Engineer: A glutamate sits in a loop at the binding site on RuvC, the crossover junction endodeoxyribonuclease from a Pseudomonadota bacterium, and our 71-residue minibinder lies against it.

The target is MISRASRIIAIDPGIRVTGYGILEKRGEKMIVLASGTIRNTPRLSHAKKLAHIHSSVSDLLEEYLPRGFVLEDIFYRKNIKSTVTLGEVRGICSLAAAQRDIPVTTYAARRVKKAVVGNGGADKSQVQKMVQILLDLEEPPTPLDVSDALALGITYFHDILIFPSEK

The starting binder is MEELFRRLYETYQRVRRLVDDEDFERKLKEIYQRYLRRLKQVSDPQLGQVVLNYFLIAIGYGMREPRREQQ

Predicted starting complex, target first:
Amino acid sequence: MISRASRIIAIDPGIRVTGYGILEKRGEKMIVLASGTIRNTPRLSHAKKLAHIHSSVSDLLEEYLPRGFVLEDIFYRKNIKSTVTLGEVRGICSLAAAQRDIPVTTYAARRVKKAVVGNGGADKSQVQKMVQILLDLEEPPTPLDVSDALALGITYFHDILIFPSEK
Amino acid sequence: MEELFRRLYETYQRVRRLVDDEDFERKLKEIYQRYLRRLKQVSDPQLGQVVLNYFLIAIGYGMREPRREQQ
């Protein structure tokens, strides 16, 4: 039997490409219900790129009705502008969740890598391989934006399976 | 890697001896076989250790969910 509180959406935010995964815990198993990318053409204005991501995420929330929302935390970038832009994308994603009273959980990249690969310095191909294995996927999740979103979902379920109640 | 396969099997056997219910024993065997297959898909012992860690979590969670009473 499936608990109604067991479905989440995980988002790997990016202005050009945002990865997402819809995952559901069924007993001790983690099931991928859907995954994919939200892509913006370079031609769209910055504001329209953000609007497209917000509307696309909102559509996913309305279709799948998840009870949890997972984002990757901002990690350091060499470019201040790209860091600010990532914060904007994360902000409109969080807004979509907040508008529907869905709690948001965030994870740093090192924590995700530790949960999935056992090493905070793992490369993306190792993460992709472990995501495929741990979710019993027939093919490696592609592009890497999807892999990263699914890794966030695994990290979330790792946490709730280890710390099933309390904080 | 051979050490990790040994640990997987020994853990399965140890838990099996503690289970006194056919439904739980069947669930435990299914979990073991799933994680054996997963472990066979990795060659890096570090990745294999992660698979083993998730096996331990799955056993703990799966054995805590006995809600099939009242058939």

Analyst: Every structure and binding effect here is computed rather than measured. Each mutant is compared with the working design, the best binder so far.

Engineer: What happens with lysine in place of Arg34, arginine in place of Tyr54 and lysine in place of Arg64?

Analyst: Predicted affinity falls sharply, and no reliable complex emerges. Arg34, on the binder's second helix, forms a salt bridge with the target's Glu28. Tyr54, on its third, hydrogen-bonds to the target's Ala115 backbone and rests against Leu134, Ile154 and His158. That largely greasy patch may suit arginine poorly, though no mutation is isolated.

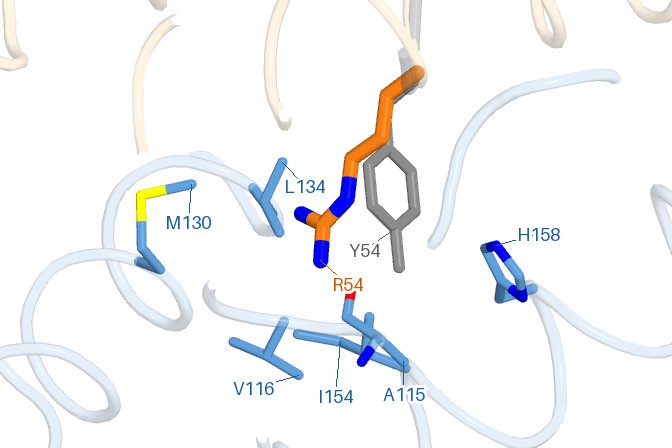
Arginine in place of Tyr54, overlaid on the earlier pose near Ala115, Leu134 and His158, with the old side chain gray, the new orange and target residues blue. These views use one predicted model apiece and draw its polar contacts as dashes; the text follows the consensus of the predictions, so the two can differ.

Engineer: Do glutamine in place of Arg34, tryptophan in place of Gln41 and methionine in place of Leu47 gain or lose affinity?

Analyst: They likely lose a great deal, leaving no dependable pose. Glutamine lacks the charge to pair with the target's Glu28. Tryptophan adds bulk where Gln41 meets the target's Ile133, and methionine alters Leu47's fit against Val117 and Met130.

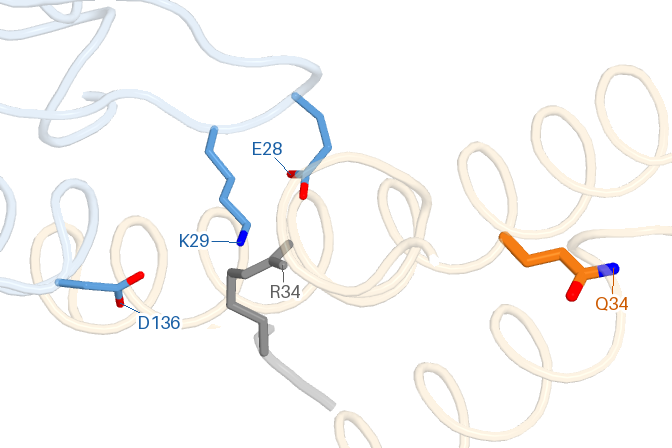
Glutamine in place of Arg34, overlaid on the earlier pose near Glu28, Lys29 and Asp136.

Engineer: Is binding kept with glutamine in place of Arg34, tyrosine in place of Arg38 and lysine in place of Leu47?

Analyst: Much is likely lost, and the placement is uncertain. Arg38, on the second helix, pairs with the target's Asp136 and hydrogen-bonds to the Ile133 and Leu134 backbone. This mutant removes both arginines' salt bridges and puts a charge at a hydrophobic contact.

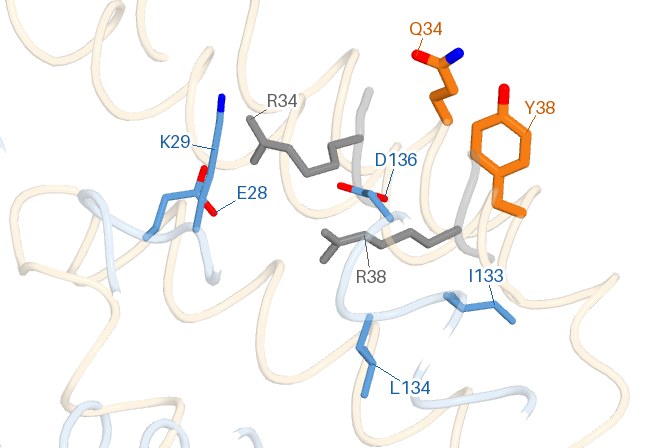
Tyrosine in place of Arg38 and glutamine in place of Arg34, overlaid on the earlier pose near Glu28 and Asp136.

Engineer: Are histidine in place of Arg37, isoleucine in place of Val50 and proline in place of Ala58 a downgrade?

Analyst: Yes, a large predicted one, without a trustworthy pose. Arg37 has no lasting contact, while Val50 fits against the target's Val117 and Met130. Isoleucine could crowd there, or proline could distort the third helix where Ala58 meets the target's Glu28.

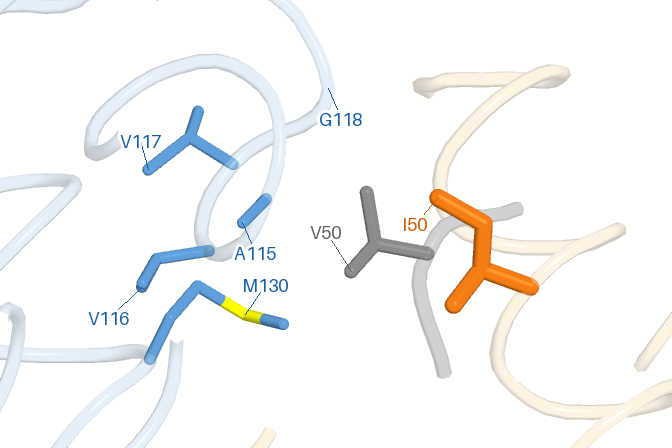
Isoleucine in place of Val50, overlaid on the earlier pose near Val117 and Met130.

Engineer: What about leucine in place of Tyr35 and aspartate in place of both Tyr54 and Tyr61?

Analyst: Predicted affinity drops steeply, with no settled complex. Tyr35 only grazes the target, but Tyr61 lies across its Lys25, Gly27, Glu28 and Leu161. Short, charged aspartates probably cannot replace the rings' packing.

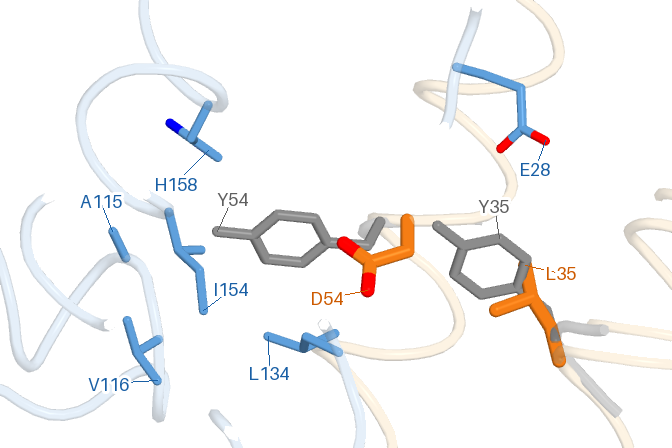
Aspartate in place of Tyr54 and leucine in place of Tyr35, overlaid on the earlier pose near Ala115, His158 and Glu28.

Engineer: How does phenylalanine in place of Tyr54 fare?

Analyst: It likely loses much affinity, and no convincing pose remains. Only the hydroxyl is removed, so that group appears important here, perhaps through its hydrogen bond to the target's Ala115 backbone.

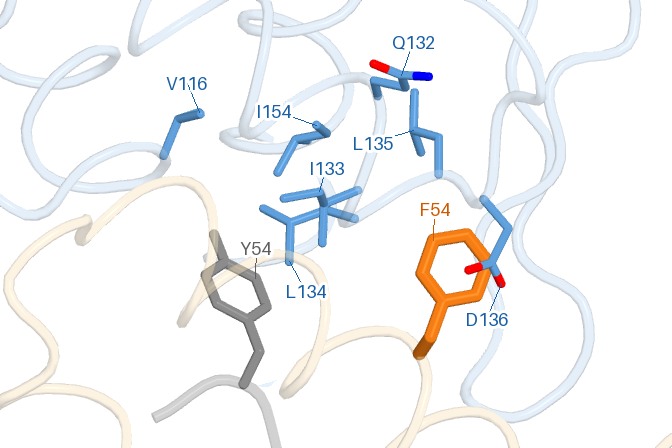
Phenylalanine in place of Tyr54, overlaid on the earlier pose near Val116, Leu134 and Ile154.

Engineer: And isoleucine in place of Val51, leucine in place of Ile57 and alanine in place of Glu69?

Analyst: They likely gain binding, and this becomes the working design. All lie on the third helix. Val51 only brushes the target's Met130, whereas the longer isoleucine settles against it. Leu57 keeps the contacts with the target's Leu161 and Ile162, and position 69 stays clear. Added hydrophobic packing is a plausible cause, but it is not isolated.

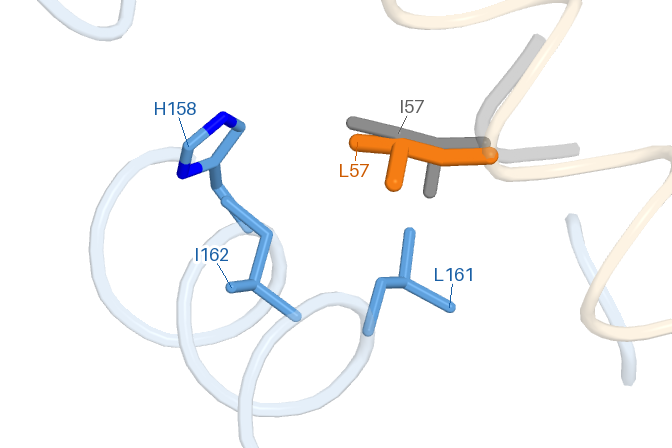
Leucine in place of Ile57, near His158, Leu161 and Ile162.

Engineer: Is histidine in place of Arg64 a step down?

Analyst: Yes, a predicted downgrade. Late in the third helix, arginine skims the target's Leu161 and Pro164, and the shorter histidine makes no lasting contact. So light a touch only partly explains the loss.

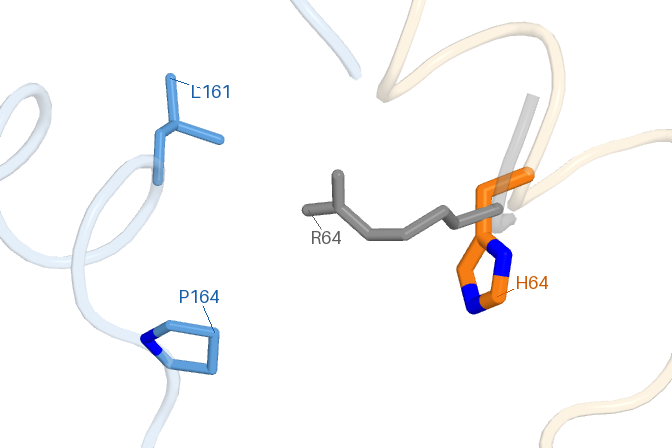
Histidine in place of Arg64, near Leu161 and Pro164.

Engineer: What does glutamine in place of Arg34 do alone?

Analyst: Predicted affinity falls heavily. Glutamine finds a hydrogen bond to the target's Asp136 but gives up the Glu28 salt bridge and the packing against Lys29. Arginine's charge and reach seem to outweigh having that positive lysine nearby.

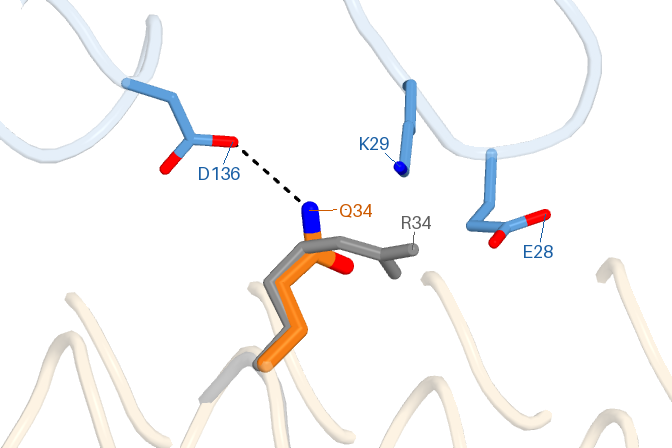
Glutamine in place of Arg34, near Glu28, Lys29 and Asp136.

Engineer: What of glycine in place of both Arg34 and Ala58, with threonine in place of Arg64?

Analyst: They likely lose a lot of affinity. Positions 34 and 64 let go of the target, and Gly58 hardly reaches its Glu28. Arg38 also loses its salt bridge to the target's Asp136, and new packing elsewhere does not appear to compensate. Glycines may loosen the helices too.

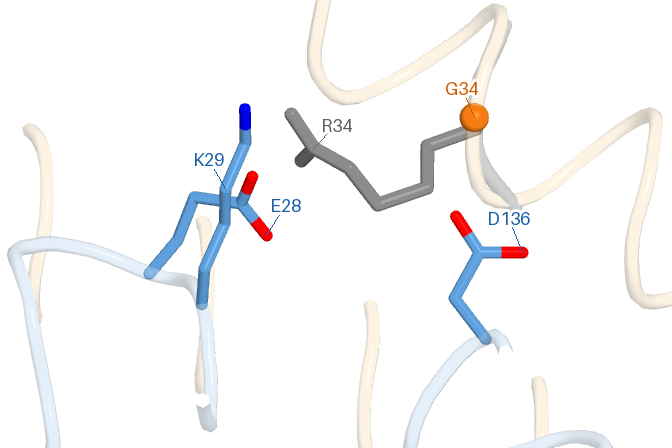
Glycine in place of Arg34, near Glu28, Lys29 and Asp136.

Engineer: Does lysine in place of Arg38 keep, gain or lose binding?

Analyst: It likely gains, and the working design takes it on. Lysine preserves the salt bridge to the target's Asp136 and the backbone hydrogen bonds to Ile133 and Leu134, while dropping the packing on Leu134. A positive hydrogen-bond donor seems to suit this spot, but the contacts do not show why lysine does better.

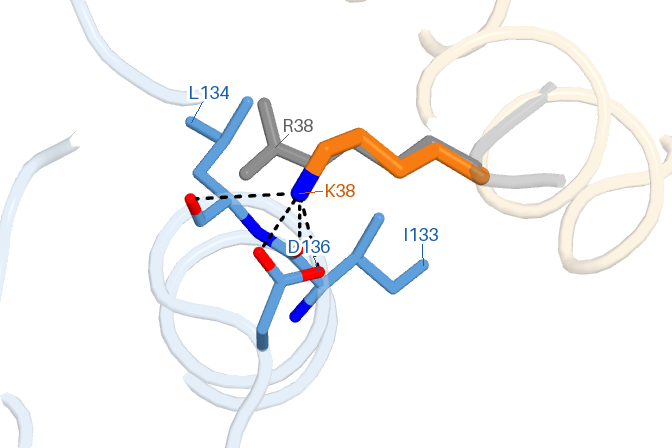
Lysine in place of Arg38, near Ile133, Leu134 and Asp136.

Engineer: Are methionine in place of Gln41, proline in place of Leu47 and glutamine in place of Tyr61 a downgrade?

Analyst: Yes, a severe one by prediction. Met41 still meets the target's Ile133, and Pro47 keeps Met130 but loses Val117. Gln61 only grazes the target's Gly27 and Glu28 and leaves Leu161. Tyr54 also loses its hydrogen bond. The missing ring at 61 is a suspect, though unproven.

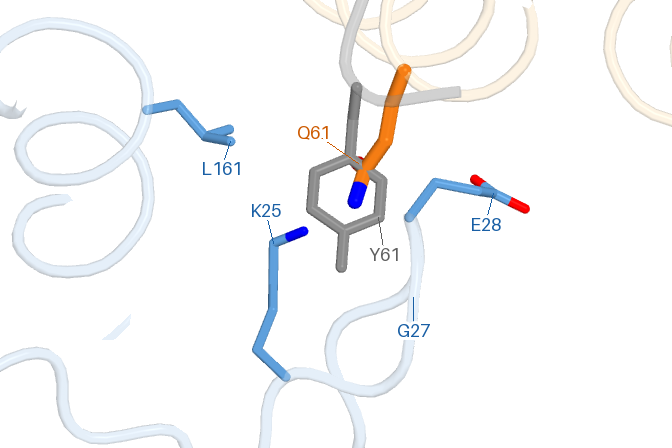
Glutamine in place of Tyr61, near Lys25, Gly27, Glu28 and Leu161.

Engineer: What follows from phenylalanine in place of Leu47, arginine in place of Tyr54 and glutamate in place of Leu57?

Analyst: Predicted affinity falls. Phe47 adds contact with the target's Gln126, and Glu57 hydrogen-bonds to its His158. Arg54 keeps the bond to the target's Ala115 but loses Leu134 and Ile154, suggesting that a hydrogen bond cannot substitute for the ring's packing.

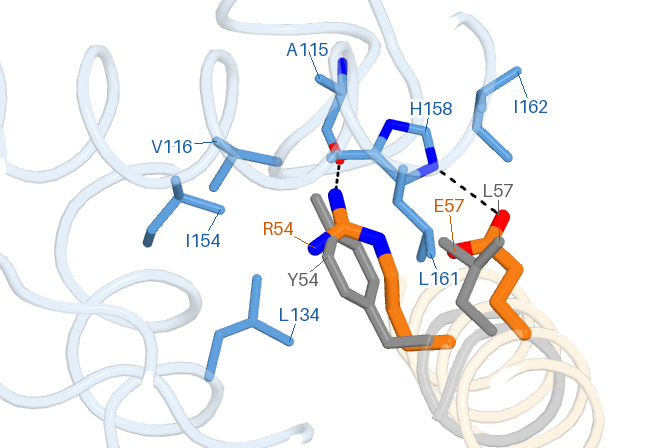
Arginine in place of Tyr54 and glutamate in place of Leu57, near Ala115, His158 and Leu161.

Engineer: How do arginine in place of Tyr35, valine in place of Lys38 and phenylalanine in place of Arg64 fare?

Analyst: They likely lose substantial affinity, with no credible pose. Valine's side chain can neither pair with the target's Asp136 nor hydrogen-bond to its backbone. The other positions make only glancing contacts but may contribute.

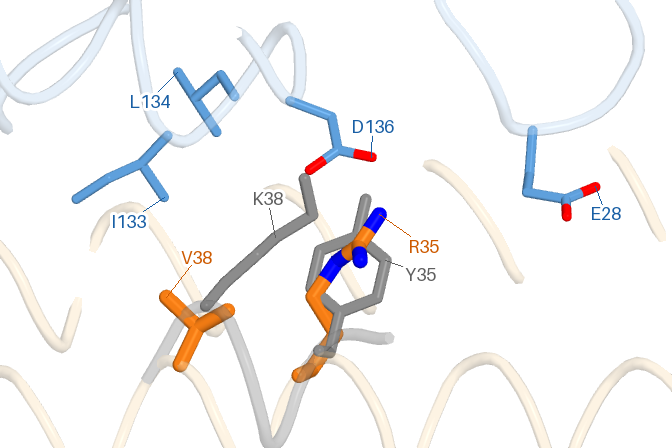
Valine in place of Lys38 and arginine in place of Tyr35, near Glu28, Ile133 and Asp136.

Engineer: And valine in place of Lys38, tyrosine in place of Val50 and aspartate in place of Tyr54?

Analyst: Binding likely suffers greatly, and the complex is unresolved. Besides the lost salt bridge, tyrosine may be too big beside the target's Val117 and Met130, and aspartate brings charge to a greasy patch.

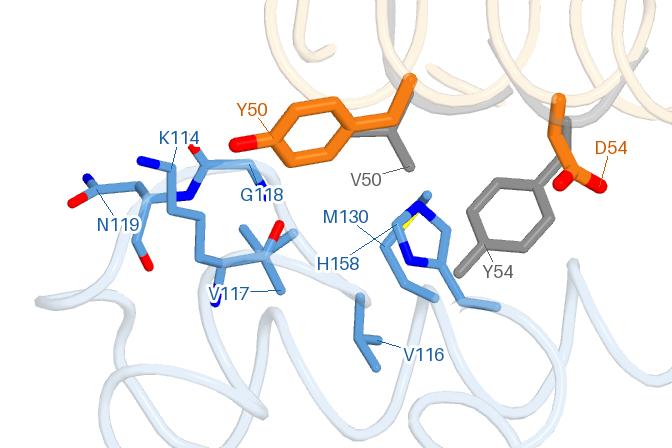
Tyrosine in place of Val50 and aspartate in place of Tyr54, overlaid on the earlier pose near Val117, Met130 and His158.

Engineer: Are leucine in place of both Tyr35 and Tyr61, and proline in place of Lys38, a step down?

Analyst: Yes, a big predicted one, with no firm placement. Proline removes the charge facing the target's Asp136 and may kink the second helix. Leucine at 61 lacks the flat ring that covers the target's Gly27 and Glu28.

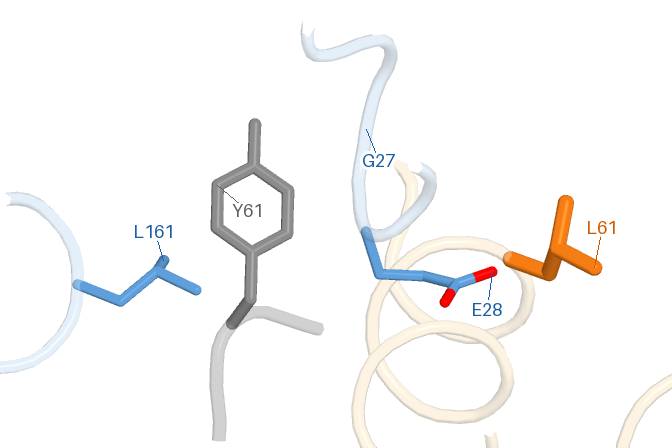
Leucine in place of Tyr61, overlaid on the earlier pose near Gly27, Glu28 and Leu161.

Engineer: What happens with glutamine in place of Glu25, proline in place of Leu47 and tyrosine in place of Pro66?

Analyst: Predicted affinity rises, and all are carried forward. Positions 25 and 66 have no stable target contact before or after. Pro47 holds the target's Met130 but releases Val117, and Val50 gains Val116. Tyr54 loses its Ala115 hydrogen bond and Ile154 contact, so the contacts do not readily explain the gain. Proline may be tolerated because it sits early in the third helix.

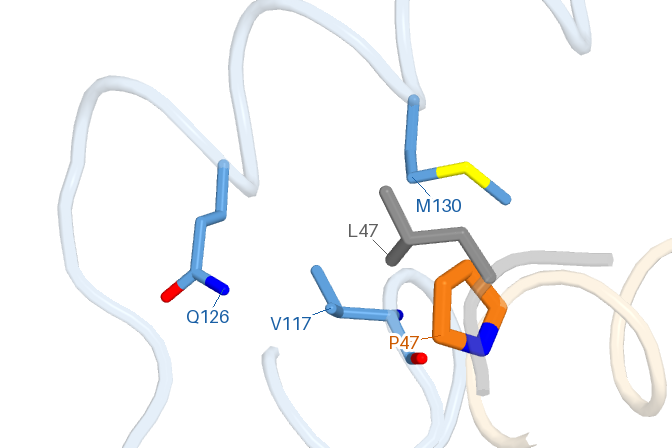
Proline in place of Leu47, near Val117, Gln126 and Met130.

Engineer: Which design is best overall?

Analyst: That one, with a confidently modelled interface and far better predicted binding than the start: MEELFRRLYETYQRVRRLVDDEDFQRKLKEIYQRYLRKLKQVSDPQPGQVILNYFLLAIGYGMREYRRAQQ

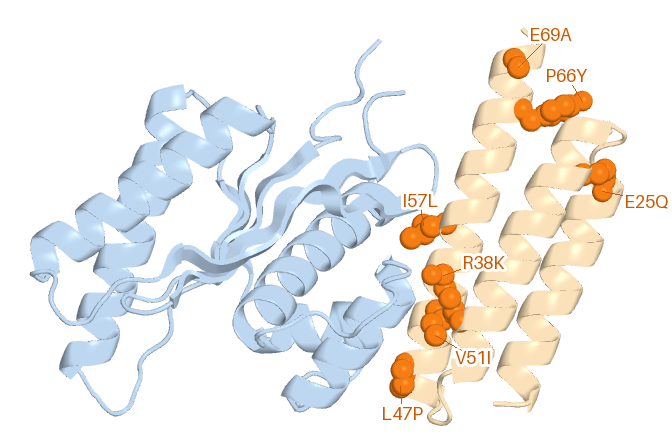
The final complex, with the target pale blue, the binder pale orange and side chains that differ from the start as orange spheres.

Engineer: What does this target want from a binder?

Analyst: The predictions favor positive side chains on the second helix: arginine at 34 for the target's Glu28, and lysine at 38 for its Asp136 and Ile133 backbone. On the third, they favor compact nonpolar residues at 47, 50 and 51 around the target's Met130, and leucine at 57 against its Leu161. They favor tyrosine at 54, against the target's Met30, Leu134 and His158, even though its Ala115 hydrogen bond is absent from the best design. Tyrosine at 61 covers the target's Gly27 and Glu28.

They disfavor glutamine at 34, phenylalanine at 54 and histidine at 64. Less certainly, since these come with other mutations, they argue against neutral residues at 38, charges at 54, losing the ring at 61, and mid-helix proline or glycine.